# Nanobody contacts on 3-methyladenine DNA glycosylase

A phenylalanine in a surface loop marked the modelled nanobody site on 3-methyladenine DNA glycosylase, a DNA repair enzyme from Pseudomonadota. Every structure and binding effect described here was computed, not measured.

Target sequence: MALRSFTDIITETAALKGGMDAINARLITPKTPDEIRKIPSDRWLSAMTMCVFQAGFSWKVIENKWPNFETAYDGFDIGRWSMMHDEDIDRLMATDGLVAHAPKIRSVGPNAHFLCQIEEDHGTVGAWFADWQIADYCDNLRIVQKGGSRLGGKTGQMFLRRMGVDTLVFSNDVIKALGREGVVSKMPSSGKDFTSVQDAINQWHGETGRPLTQISQILALSVG

Starting nanobody sequence: QLQLQESGPGLVKPSETLSLTCTVSGGPVLGEYVFGGWIRQPPGKGLEWIGDIYYEGLTDYNPSLENRVTISVDTSKNQFSLKLSSVTAADTAVYYCARKERDEDGRIESEVRGQGTLVTVSS

Folding the sequences together gives this model.
């Protein structure tokens, strides 16, 4: 019933993993709001696209090919690609050095459009992501997952993590840890599930001052 | 419990096609973080990676074999397969299928391998 303190979870995890030094070696510090705000819109589209292509595929193959993608997508200008049409898809499917996967190639148009809407509503893409608050995390995550193309599941969460946005990732280990703590027993899907998760991370952040990224990592370490 | 079992002919004539099937039980054959692969060990040599097959049917092959190898999946049977064309005596090996799972950072978190099956290329 009562949520266990995160300090207790940390203490237990340290005992499992050989002390706090072993844990701290794994922890990532997310980017500051100022650093996030400065990220140009084309970098957001590039990272989204990389995560979409990596999903369900070899990450190394995509990493090795990325200079080709940057060239073929002309540096990922969000205005240009929000106007993506069938001739673009045909050309990209035929371009040597890319991965010829029509649904992933096609995803770039809707994702560019999503980013253009953010820019219109918030001034810049980075400004919206920079203003994220921990108390709004689950709502904001759902906006990204629903507003983009092929950003559902873990793909959207990995995109946010790679951009340095403060994130909690619902890995199998994190879900297992959340189940142990009585928060959710599966991937959250209902509004009730997301409320339960949001309440837990609000409390755990308040207790420790830790970013969501580190809460997520410590939860994963506590079961693995 | 997750288990993999290789099946197929143990003897293949030179110039013909080696064909093997891997049947997965106890878990899905592919997933967003789950993929399949084939490796082999020629007599007296180390393990050689043949190739991997991923969730949406994309493949990644060992460049030294890519002109001769095809890996495919049948998700309805929870199986994936290997075809290696134009075999020679050098393709004699124990062939293993593997099911790999990676974590959220892309690192291989676990790998389950079949027991292996000897395929001899001989007249």
């Amino acid at each position: 019933m009562a949520l266990r303190s995160f300090t207790d979870i940390i203490t237990e995890t340290a005992a499992l993993k050989g002390g706090m030094d072993a844990i701290n070696a794994r922890l990532i510090t997310p980017k500051t709001p100022d650093e996030i705000r400065k990220i140009p819109s084309d970098r957001w589209l590039s990272a989204m696209t990389m995560c979409v292509f990596q999903a369900g595929f070899s990450w190394k193959v995509i990493e090795n090919k990325w200079p080709n993608f940057e060239t073929a997508y002309d540096g990922f200008d969000i205005g240009r690609w929000s106007m993506m049409h069938d001739e673009d898809i045909d050309r990209l499917m035929a371009t040597d050095g890319l991965v010829a996967h029509a649904p992933k190639i096609r995803s770039v148009g809707p994702n560019a459009h999503f980013l253009c809407q953010i820019e219109e509503d918030h001034g810049t893409v980075g400004a919206w992501f920079a203003d994220w608050q921990i108390a709004d995390y689950c709502d904001n995550l759902r906006i990204v997952q629903k507003g983009g193309s092929r950003l559902g599941g873990k793909t959207g969460q990995m995109f946010l993590r790679r951009m340095g946005v403060d994130t909690l990732v619902f890995s199998n280990d994190v879900i297992k840890a959340l189940g142990r703590e009585g928060v959710v027993s599966k991937m959250p899907s209902s509004g009730k599930d997301f409320t339960s998760v949001q309440d837990a991370i609000n409390q755990w952040h308040g207790e420790t001052g830790r970013p969501l990224t580190q809460i997520s990592q410590i939860l994963a370490l506590s079961v693995g | 419990q997750l288990q993999l079992q290789e099946s197929g002919p143990g003897l293949v004539k030179p110039s013909e096609t080696l064909s093997l099937t891997c049947t997965v039980s106890g878990g899905p054959v592919l997933g967003e973080y789950v993929f399949g692969g084939w490796i082999r060990q020629p007599p007296g040599k180390g393990l050689e990676w043949i190739g991997d097959i991923y969730y949406e049917g994309l493949t990644d092959y060992n460049p030294s074999l890519e002109n001769r190898v095809t890996i495919s999946v049948d998700t309805s049977k929870n199986q994936f397969s290997l075809k290696l064309s134009s075999v020679t005596a050098a393709d004699t090996a124990v062939y293993y299928c593997a099911r790999k799972e990676r974590d959220e950072d892309g690192r291989i978190e676990s790998e389950v391998r079949g027991q292996g099956t000897l395929v001899t290329v001989s007249s």

Numbering runs sequentially along each chain, without an antibody scheme. Each trial mutated the template, meaning the best nanobody up to that point.

## CDR2 and the target's Phe57 loop

The first trial combined Tyr54Leu/Arg102Val. Tyr54 in CDR2 had rested against target Gly56, Phe57 and Ser58, and Arg102 in CDR3 against target Trp59. The binding outlook was likely negative. No reliable pose emerged, and the loss could not be assigned to either mutation.

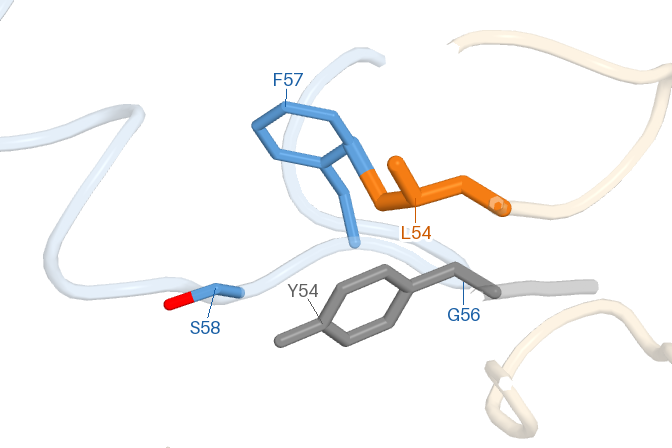
Tyr54Leu beside target Gly56, Phe57 and Ser58, with the old side chain gray, the new one orange and target residues blue. Only one of the repeated predictions is pictured each time, with dashes for its possible hydrogen bonds; a bond that most other predictions lack is treated as absent in the text.

Tyr54Lys changed only the tyrosine covering that loop. Judged against the template, it was predicted to diminish binding. The variant could not be placed with confidence, but a flexible, charged chain probably substituted poorly for a broad ring.

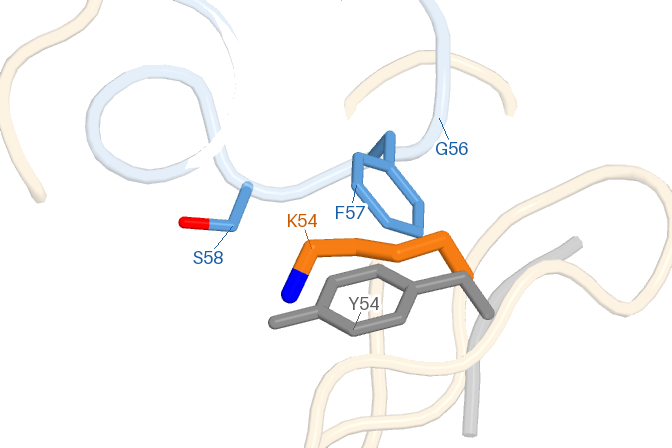
Tyr54Lys beside target Gly56, Phe57 and Ser58.

Glu56Asp shortened a CDR2 residue that had packed against and hydrogen-bonded to target His101 while forming a salt bridge with target Arg150. Bearing this mutation, the binder was expected to bind less strongly. Its pose was uncertain. Since the charge was preserved, glutamate's longer reach probably mattered.

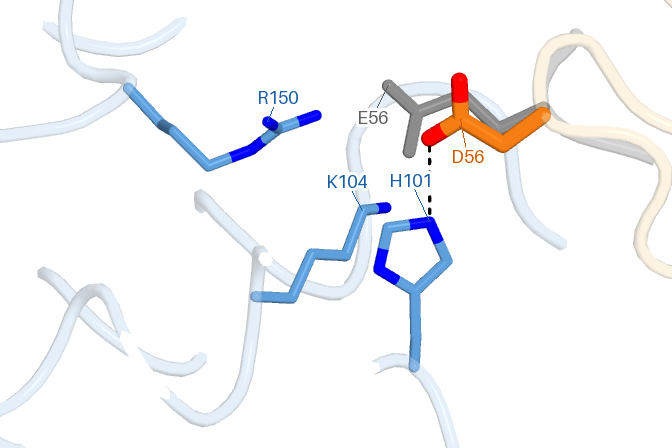
Glu56Asp near target His101, Lys104 and Arg150.

Thr59Ile/Gly106Met altered a CDR2 threonine with no stable target contact and a CDR3 glycine that grazed target Trp59. The predicted effect on binding was negative. Without a dependable pose, contacts offered no explanation.

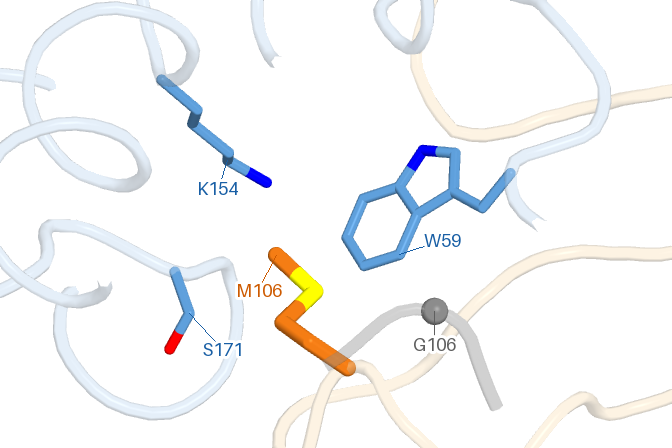
Gly106Met, laid onto the template's pose, near target Trp59, Lys154 and Ser171.

Asp60Val replaced a CDR2 carboxylate that had only brushed target Ser58. Relative to the template, it conferred improved predicted binding. Val60 packed against target Phe57 and Val61, and binder Arg102 gained a hydrogen bond to the backbone of target Gln54. This hydrophobic patch probably suited valine better than an acid, which is costly to strip of water. The mutation was carried forward.

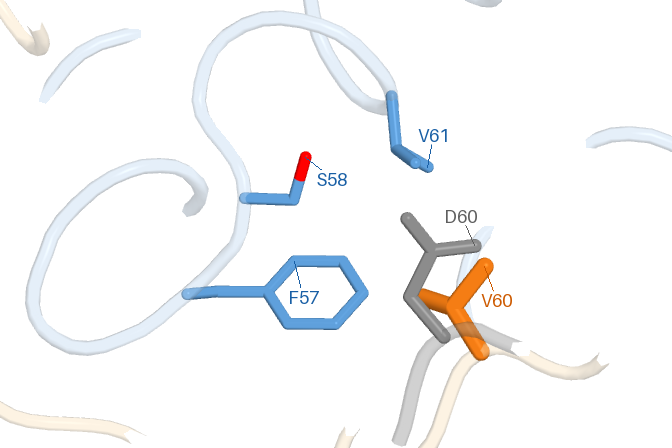
Asp60Val beside target Phe57, Ser58 and Val61.

## The CDR loops around target Trp59 and Met158

Leu58Val/Val60Leu/Asp105Glu spanned CDR2 and CDR3. Leu58 had packed against target Phe57 and His101, and Val60 against target Phe57 and Val61, while Asp105 had skimmed target Trp59. With these mutations, the binder was predicted to bind less strongly.

Val58 lost target His101 and Leu60 lost target Phe57. Binder Arg102 also lost its hydrogen bonds to the target backbone, and binder Glu104 left target Met158. These losses apparently outweighed the gains: Glu105 packed against target Ile28 and formed a salt bridge with target Arg161, while binder Tyr33 engaged target Trp59 and Thr155.

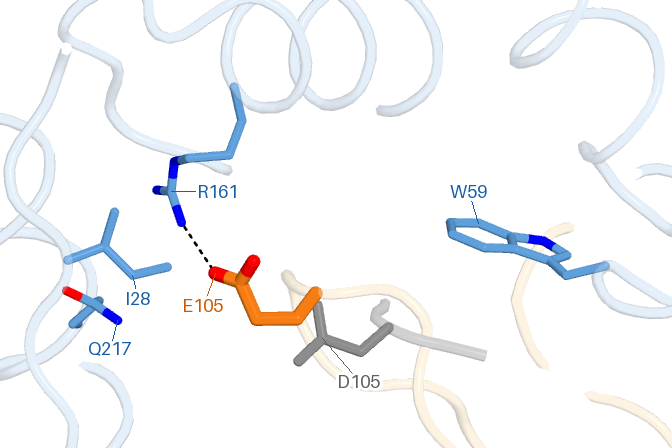
Asp105Glu within the triple variant, with target Ile28, Trp59, Arg161 and Gln217.

Asp105Glu was then tried alone, lengthening the acid at the edge of target Trp59. The binding outlook was likely neutral. Glu105 still only grazed the tryptophan, without the salt bridge. Binder Glu104 exchanged packing on target Met158 for a hydrogen bond to the backbone of target Asn172, and binder Arg102 lost its bond to target Gln54. The template was retained, and the result suggested that the preceding loss involved the CDR2 mutations.

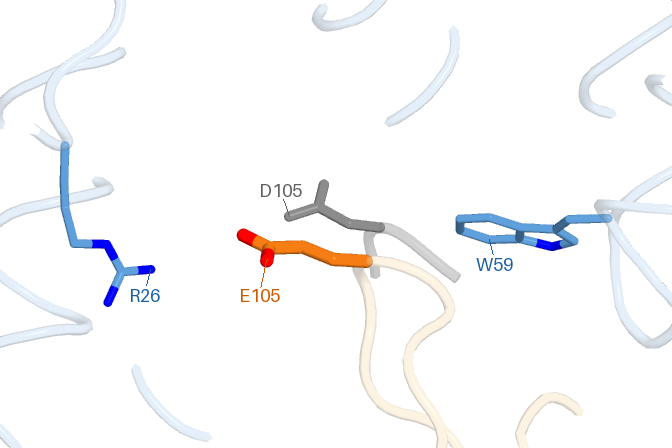
Asp105Glu near target Arg26 and Trp59.

Glu32Thr/Glu104Asn removed two acids. Glu32 in CDR1 had hydrogen-bonded to target Thr155 and, backbone to backbone, to target Gly56; Glu104 in CDR3 had lain against target Met158. Compared with the template, the pair greatly diminished predicted binding. No trustworthy pose was obtained. The shorter, neutral side chains may have failed to reach their partners, although their effects were not separated.

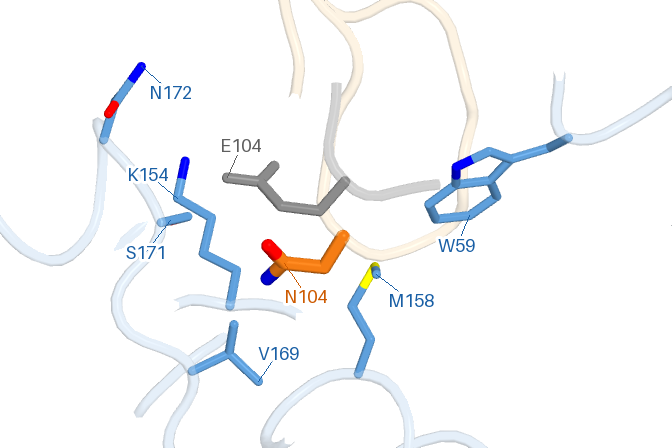
Glu104Asn among target Trp59, Lys154, Met158, Val169, Ser171 and Asn172.

Gly36Val/Arg102Gln/Asp105Glu came next. Gly36 in CDR1 had made no lasting target contact. Arg102 had hydrogen-bonded to the backbones of target Gln54 and Phe57 and leaned on target Trp59, which Asp105 touched lightly. Bearing these mutations, the binder was predicted to bind far more strongly, and it became the template.

Gln102 kept only the bond to target Phe57, Glu105 packed against target Trp59 and Met158, and Val36 stayed out of contact. Binder Tyr55 lost its backbone hydrogen bond to target Gly56. Glutamine may have let CDR3 settle differently, or valine may have steadied the fold. No single mutation could be credited, and Asp105Glu alone had been neutral.

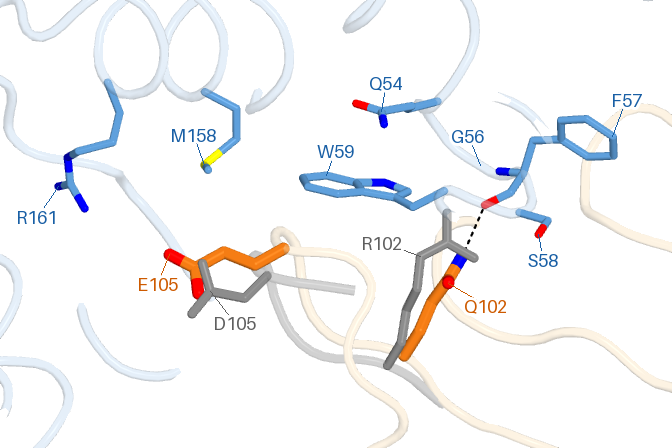
Arg102Gln and Asp105Glu with target residues including Gln54, Phe57, Trp59 and Met158.

## The aromatic face of CDR2

Tyr54Trp/Thr59Ser enlarged the ring lying over target Gly56, Phe57 and Ser58 and trimmed a threonine that now brushed target Phe57. The outlook for binding was likely neutral, and the template stayed. Trp54 covered the same residues, while Ser59 made no stable contact. Binder Tyr55 regained its backbone bond and Gln102 engaged target Trp59, but Glu104 and Glu105 lost packing on target Met158 and Trp59, respectively. Together with the leucine and lysine variants, this suggested a preference for an aromatic side chain at binder position 54.

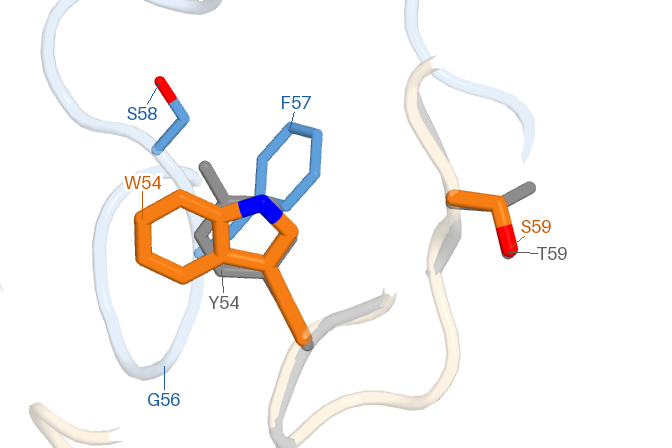
Tyr54Trp and Thr59Ser beside target Gly56, Phe57 and Ser58.

## The acidic stretch of CDR3

Glu104Ser shortened a side chain that had packed against target Lys154, Met158 and Ser171. Judged against the template, it conferred weaker predicted binding. Serine only skimmed those residues and target Trp59. It probably lacked the reach to fill this space, and it offered the lysine no opposing charge.

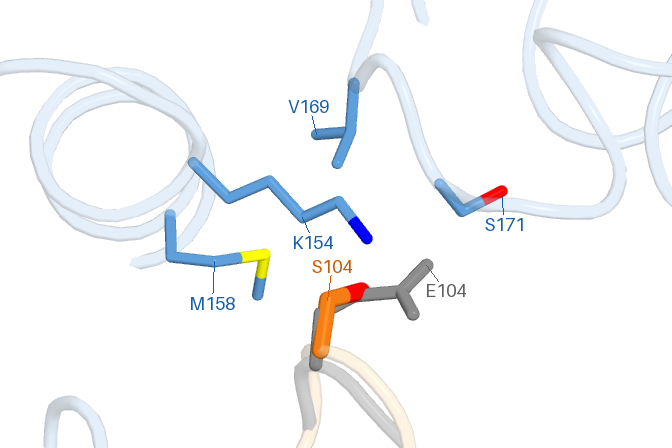
Glu104Ser near target Lys154, Met158, Val169 and Ser171.

Asp103Asn neutralized a CDR3 residue with no persistent target contact. So modified, the binder was expected to bind less strongly. Asn103 also stayed off the target, but binder Glu104 lost its packing on target Met158, as did Glu105 on target Trp59. The aspartate may have helped position its neighbors.

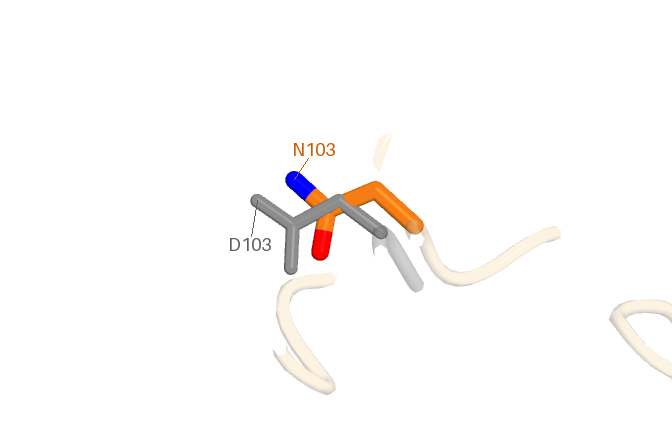
Asp103Asn, with no target residue near enough to be drawn.

## CDR1 and CDR2 around target Gly56 and Phe57

Tyr33Ile/Leu58Lys replaced a CDR1 ring resting on target Lys154 and a CDR2 leucine nestled against target Phe57, Val99 and His101. The predicted effect on binding was strongly negative. The complex could not be modelled reliably. Loss of the ring, a new charge on a largely hydrophobic patch, or both may have been responsible.

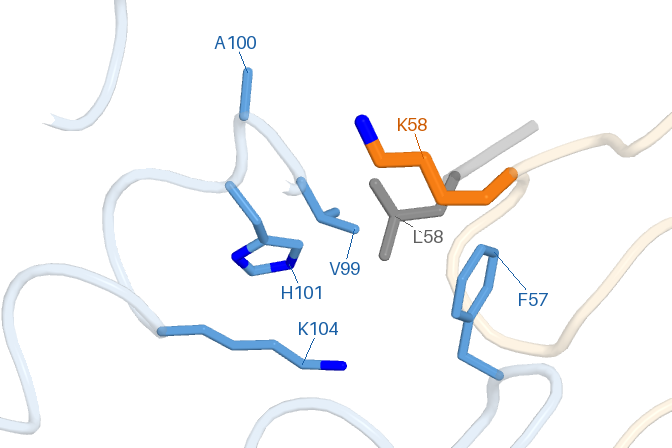
Leu58Lys among target Phe57, Val99, Ala100, His101 and Lys104.

Gly31Ser/Tyr55Val changed a CDR1 glycine without stable target contact and a CDR2 tyrosine that scarcely met target Gly56. Against the template, the pair improved predicted binding and was kept. Val55 packed against target Gly56, while Ser31 remained out of contact. Binder Glu104 gained a hydrogen bond to the backbone of target Asn172 but left target Met158, and binder Leu58 lost target Val99. Compact valine may have fitted the loop more closely, though its contribution was not isolated.

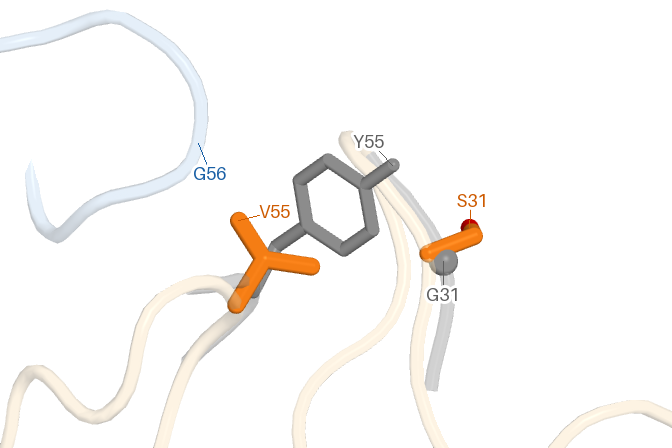
Tyr55Val and Gly31Ser with target Gly56.

## The assembled interface

The best design carried Gly31Ser/Gly36Val/Tyr55Val/Asp60Val/Arg102Gln/Asp105Glu and was predicted to bind far better than the starting nanobody, with a confidently modelled interface.

Final sequence: QLQLQESGPGLVKPSETLSLTCTVSGGPVLSEYVFVGWIRQPPGKGLEWIGDIYVEGLTVYNPSLENRVTISVDTSKNQFSLKLSSVTAADTAVYYCARKEQDEEGRIESEVRGQGTLVTVSS

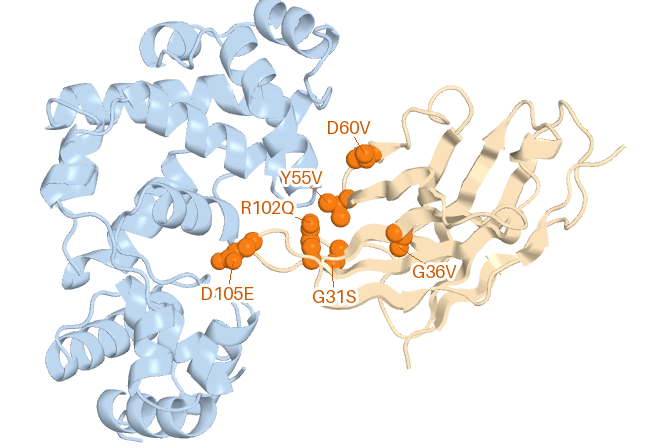
The final complex, with the target pale blue, the binder pale orange and side chains that differ from the start as orange spheres.

The predictions favored a binder that covered the target's Phe57 loop with an aromatic ring at position 54 and aliphatic side chains at Val55, Leu58 and Val60. Long polar residues complemented this packing: binder Glu56 reached target His101 and Arg150, Gln102 bonded to the backbone of target Phe57, and Glu104 formed a salt bridge with target Lys154, against which binder Tyr33 also packed. Binder Asp103 was preferred despite lacking direct contact. Ser31, Val36 and Glu105 arrived in favorable combinations but were not among the final interface's main contacts.

The predictions disfavored shortening binder Glu56 or Glu104, neutralizing Asp103, and placing a charge at position 54 or 60. Combinations that replaced Leu58 also fared worse, even one that gained a salt bridge elsewhere.